Designing a nanobody against a Stenotrophomonas DUF192 protein

The target is a DUF192 domain-containing protein from Stenotrophomonas, possibly a single domain of it: MQRLALYRQGHCLLADVGHARRWHQRARGLLLRAPLQPGQGLLIEPCASVHTCFMGYALDLVFLDRAQRVLGWRENLPPWRAAGLRGAHATLELPAGSLIGLGLQIGQALHWQPSPPAPSTDATDMETP

The starting binder is a nanobody (VHH): EVQLVESGGGLVRAGGSLRLSCAASLRSSDSLLFVRGWFRQDPGKEREFVAAIDYLINRTSYPDSVKGRFTISKDNARNAVYLQMNNLKPEDTAVYYCAVLAFNMVPQEFQFYWGQGTQVTVSS

The site on the target comprises helical residues L30 to L32, strand residues S49 to H51, W80 to A82 and G84, and loop residues A48, C53, F54, L85 and R86. The nanobody meets it with all three CDR loops and part of its framework. Residues are numbered sequentially along each chain, not by an antibody scheme.

All structures and binding changes here are computed, not measured in the lab. Every mutation is in the binder, and each variant is built on and compared with the running best, initially the starting design.

What does F110P do in CDR3? It is predicted to destabilize the complex severely. The phenylalanine lies against target S49, V50 and H51, and its backbone hydrogen-bonds to S49. The variant has no reliable modelled pose, but proline removes the aromatic ring, lacks an amide hydrogen and constrains the backbone, so it could spoil both kinds of interaction.

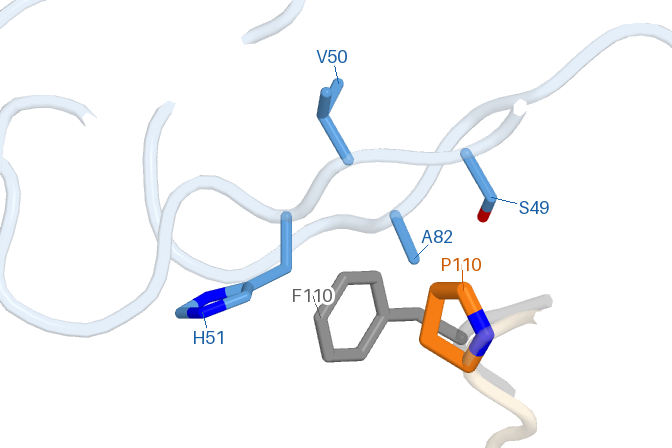
F110P overlaid on the earlier pose near target S49, V50 and H51, with the old side chain gray, the new one orange and target residues blue. Throughout, dashed lines are the polar contacts of just the one model drawn; the text counts only contacts that most of the models share.

How does E109S, one position earlier, fare? Predicted affinity falls. The glutamate forms a salt bridge with target R86, whereas the short serine only grazes target S49. Binder I57 gains contact with target L32, but binder V35, P107 and F110 each lose a contact. Serine probably offers too little to replace the charge pair.

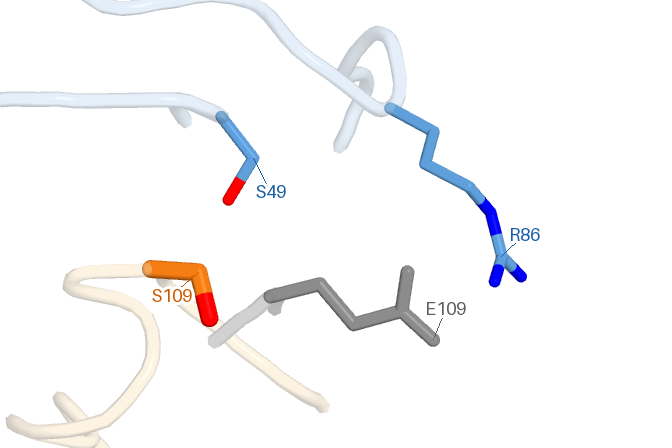
E109S with target S49 and R86.

What happens with L101N, also in CDR3? Predicted affinity falls sharply. The leucine rests against target H51 and C53, and with asparagine the binder cannot be placed with confidence. The two side chains are similar in size, which suggests that a polar amide is a poor substitute for hydrocarbon here.

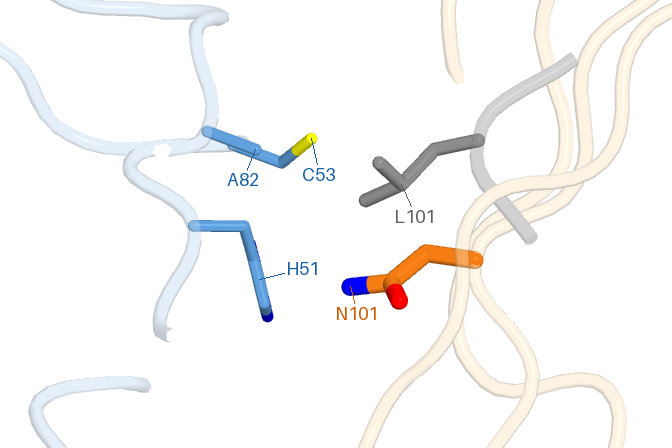
L101N with target H51, C53 and A82.

What about S29P+L56I+P107T, one mutation in each CDR? The combination is computed to be favorable and becomes the running best. Position 29 makes no steady target contact before or after. I56 reaches target L31, which L56 did not, and neighboring binder I57 settles against target L32. T107 has only a light touch on target R86, where the proline sat more firmly. Added nonpolar contact with the helix may help, but no single mutation can be credited.

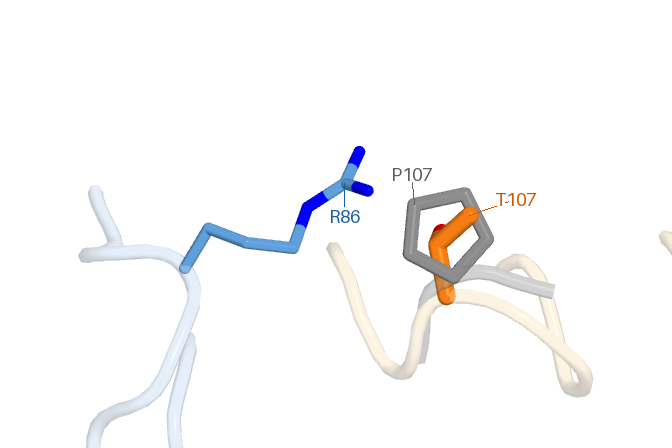
P107T with target R86.

Does F34V in CDR1 change anything? Predicted affinity is about the same, so the running best stays. The phenylalanine leans on target L31, and the smaller valine hardly reaches it. Binder F110 picks up contact with L31, which may compensate.

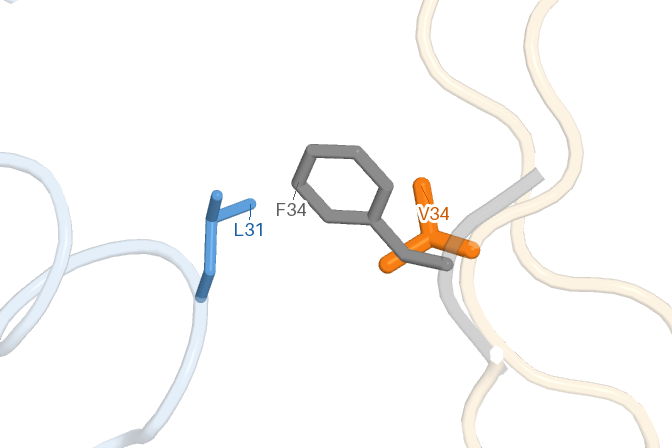
F34V with target L31.

How does F110P behave in this background? Predicted affinity is again far lower. The ring contacts with target S49 to H51 and the backbone hydrogen bond to S49 give way to an uncertain pose. The mutations carried forward do not appear to lessen the dependence on this residue.

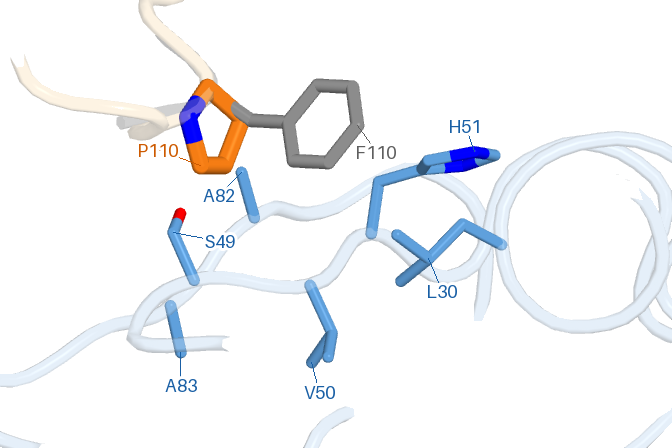
F110P overlaid on the earlier pose, with target L30, S49, V50, H51, A82 and A83.

What comes of I57T+R59I in CDR2 together with F112W in CDR3? The set is computed to be strongly unfavorable. Beforehand, I57 touches target L32, R59 hydrogen-bonds to the backbone of target L31 and L32 while lying against L32 and F54, and F112 contacts target C53, W80, R81 and A82. Threonine is more polar, isoleucine cannot make side-chain hydrogen bonds, and tryptophan is bulkier. With no dependable pose, this variant cannot tell us which change matters.

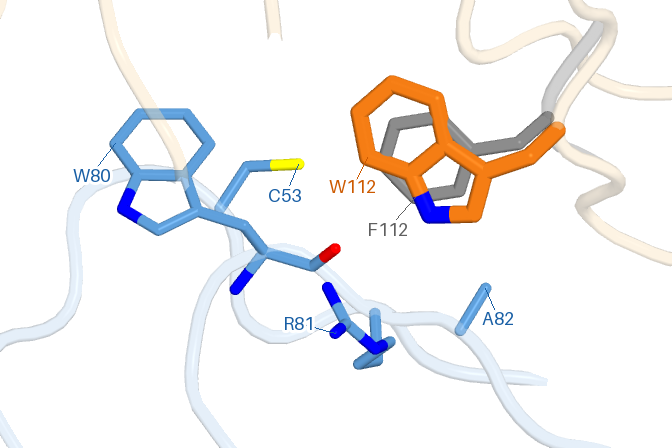
F112W with target C53, W80, R81 and A82.

What is the effect of E109L? Predicted affinity rises, and this variant becomes the running best. The salt bridge to target R86 disappears, but leucine nestles against target A48, S49, G84, L85 and R86, while binder L101 loses contact with target C53. A salt bridge near solvent often yields little net energy, because both charges must shed water. Covering this patch with a nonpolar side chain seems to be worth more.

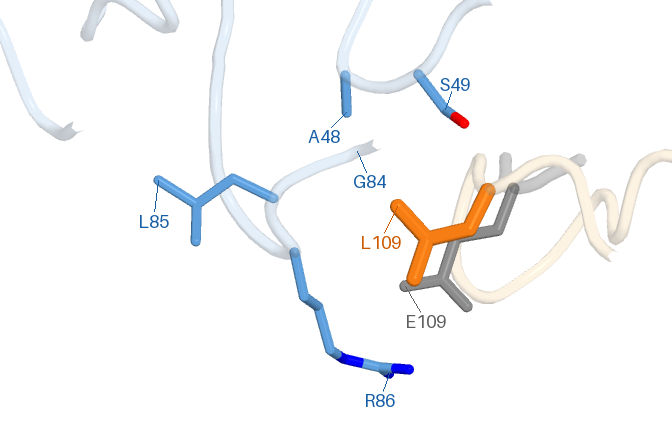
E109L with target A48, S49, G84, L85 and R86.

What does F112W do alone? It is computed to be roughly neutral and is not kept. Tryptophan retains target C53, W80 and R81, gives up A82 and adds a hydrogen bond to the W80 backbone. Meanwhile binder A52 loses target F54, and binder R59 loses its hydrogen bond to target L31. Since the larger ring is tolerated here, the earlier triple variant probably suffered from its CDR2 mutations or from the combination.

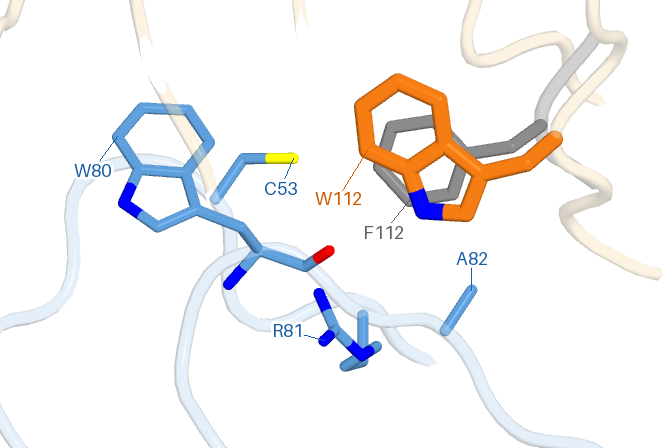
F112W with target C53, W80, R81 and A82.

How does L109V compare? Predicted affinity is lower. Valine still touches target S49 and R86 but no longer A48, G84 or L85. The contact of binder A52 with target F54 and the hydrogen bond from binder R59 also go. Valine is nonpolar but shorter than leucine, so reach appears to matter too.

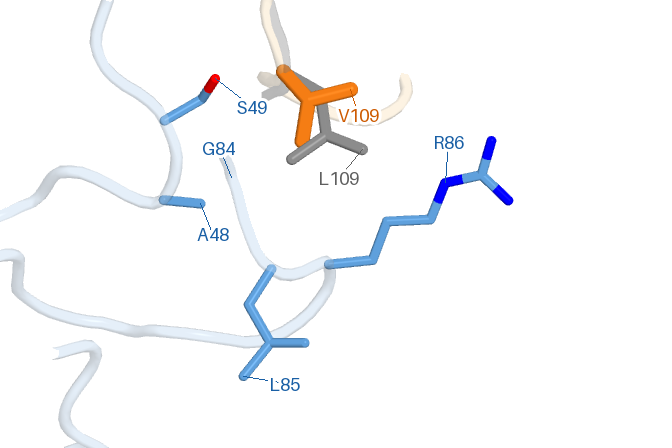
L109V with target A48, S49, G84, L85 and R86.

And F34W? Predicted affinity is essentially unchanged, and the mutation is not retained. The bigger ring leaves target L31 and merely brushes target H51. With both a smaller and a larger residue tolerated, the L31 contact from this position seems to contribute little.

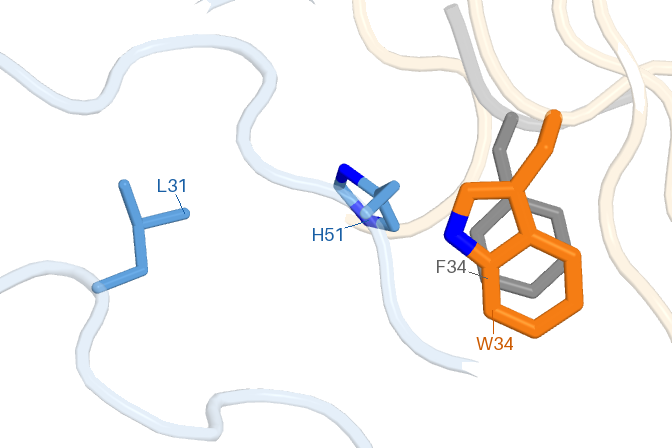
F34W with target L31 and H51.

What follows from S61G, next to the CDR2 loop's other contact residues? It is computed to be about neutral, leaving the running best in place. Serine touches target F54 and W80, while glycine keeps only a faint contact with F54. Other binder residues also cover these rings, which may make the serine dispensable.

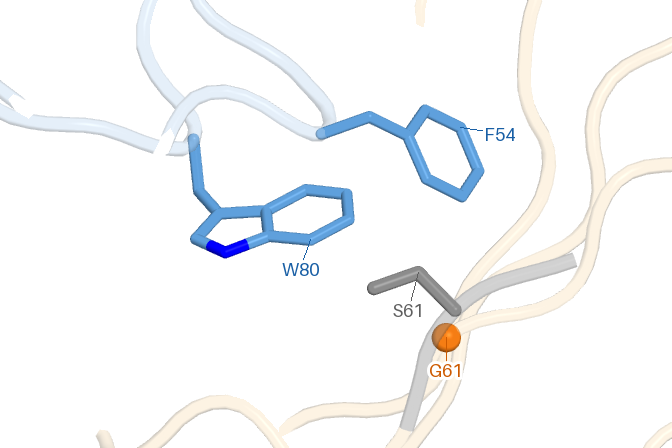
S61G with target F54 and W80.

How does D54S+F110D+F112Y fare? It is predicted to destabilize the complex greatly. In the running best, binder D54 lies against target F54, F110 against target L30 and S49 to H51, and F112 against target C53 and W80 to A82. The variant yields no trustworthy pose. Replacing the ring at 110 with a charge is a plausible cause, given the proline results, but the effects of shortening residue 54 and adding a hydroxyl at 112 cannot be separated from it.

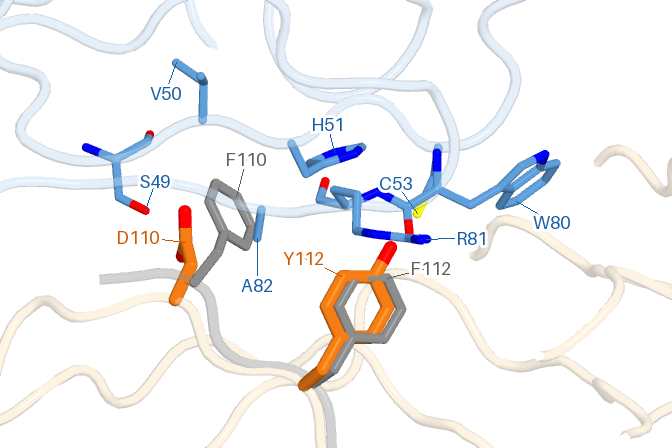
F110D and F112Y overlaid on the earlier pose, with target S49 to H51, C53 and W80 to A82.

What about I56M+R59L+F112L? Predicted affinity drops steeply. M56 trades a slight contact with target L31 for one with target W23. L59 touches target L32 and F54 but cannot form arginine's hydrogen bond to L31. L112 only skims target W80, abandoning C53, R81 and A82. Binder I57 gains target L31, and binder S61 loses W80. The missing ring at 112 is a reasonable suspect, though it is not tested alone.

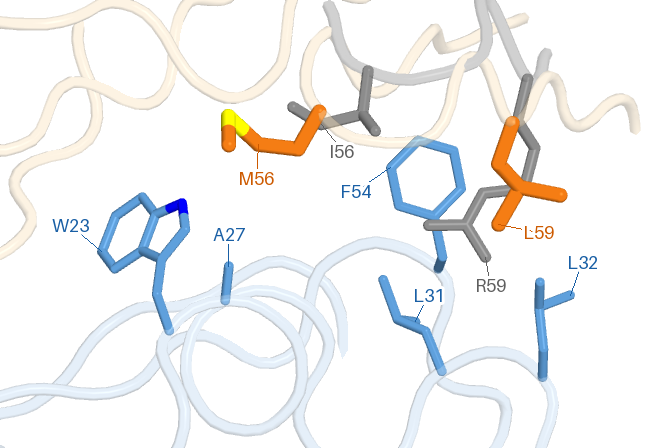
R59L and I56M with target W23, A27, L31, L32 and F54.

What does F34V do now that L109 is present? Predicted affinity again holds about level, and the running best is unchanged. Valine has no steady target contact in place of phenylalanine's contact with L31, and binder S61 loses target W80. This supports a minor role for position 34.

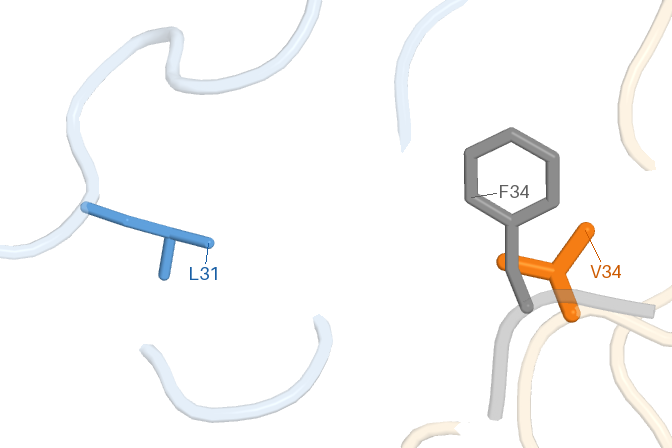
F34V with target L31.

What is the result of R59K? It is computed to make little difference and is not carried forward. Lysine keeps the positive charge but loses both the hydrogen bond to target L31 and the contact with target F54. Binder L101 regains target C53, while binder S61 loses W80. Arginine's contacts therefore look nonessential, although the nonpolar replacements at 59 come only with other mutations and remain unresolved.

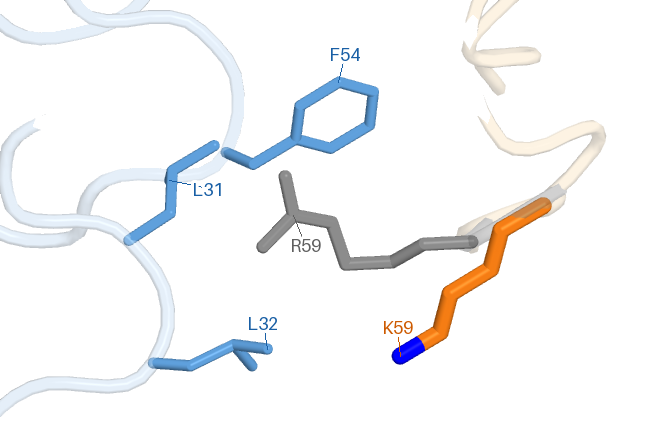
R59K with target L31, L32 and F54.

How does L109K perform? It is predicted to destabilize the complex. Of the patch that leucine covers, lysine retains only target S49, although binder L101 regains target C53. Lysine has the length, but its positive charge is probably unwelcome beside target R86, and it lacks leucine's branched nonpolar tip.

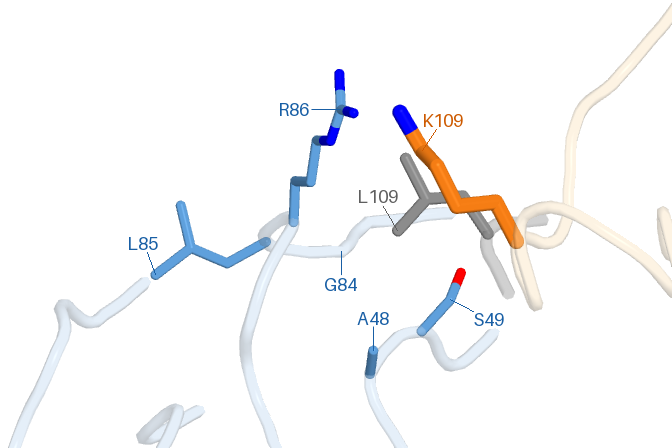
L109K with target A48, S49, G84, L85 and R86.

What does L101N do in this background? Predicted affinity is once more far lower. Here the leucine's steady contact is with target H51, and asparagine leaves the pose uncertain. So small a contact does not fully explain so large an effect; the leucine may also help hold CDR3 in shape.

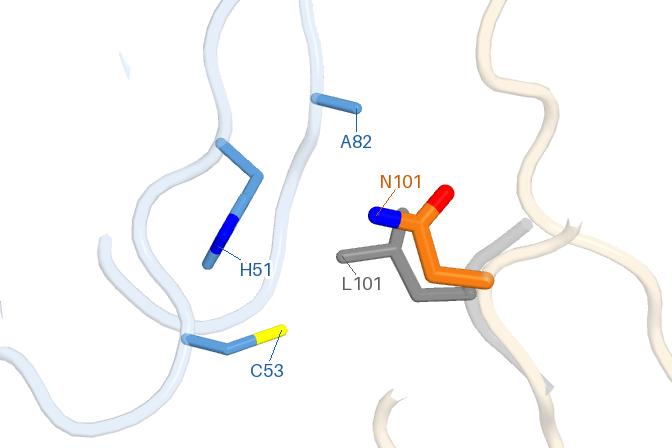
L101N overlaid on the earlier pose, with target H51, C53 and A82.

The overall best design carries S29P+L56I+P107T+E109L. Its predicted affinity is far higher than that of the starting design, and its interface is modelled with confidence.

Its sequence is: EVQLVESGGGLVRAGGSLRLSCAASLRSPDSLLFVRGWFRQDPGKEREFVAAIDYIINRTSYPDSVKGRFTISKDNARNAVYLQMNNLKPEDTAVYYCAVLAFNMVTQLFQFYWGQGTQVTVSS

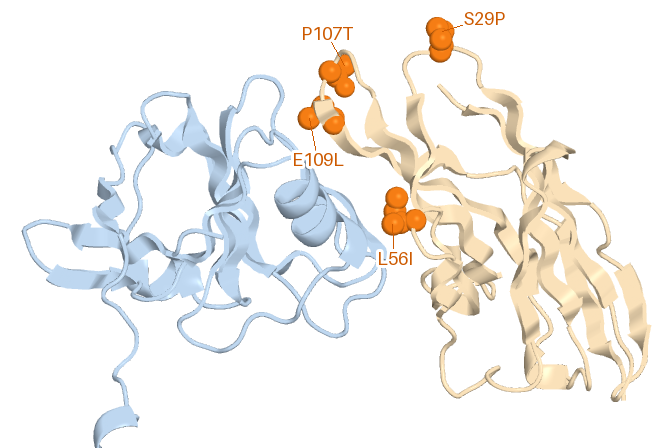
The whole final complex, with the target pale blue, the binder pale orange and side chains that differ from the start as orange spheres.

The predictions favor a binder that presents a nonpolar CDR3 to this target. They favor leucine at binder position 101 against target H51, and phenylalanine at 110 against target L30 and S49 to H51, with its backbone hydrogen bond to S49. At 109, leucine covers the patch formed by target A48, S49 and G84 to R86, and is preferred even to a salt bridge. At 112, either phenylalanine or tryptophan suits the surface around target C53, W80 and R81.

Binder V35, F39, F49, A52 and D54 cover target F54 and W80 in the model, though none is tested alone. Positions 34 and 61 tolerate the substitutions tried, and 59 accepts lysine. P29, I56 and T107 are supported only as a group.

The predictions argue against proline at 110, asparagine at 101, and short or positively charged side chains at 109. Less certainly, because the evidence comes from combined mutations, they discourage aspartate at 110, losing the aromatic ring at 112 and placing a nonpolar residue at 59.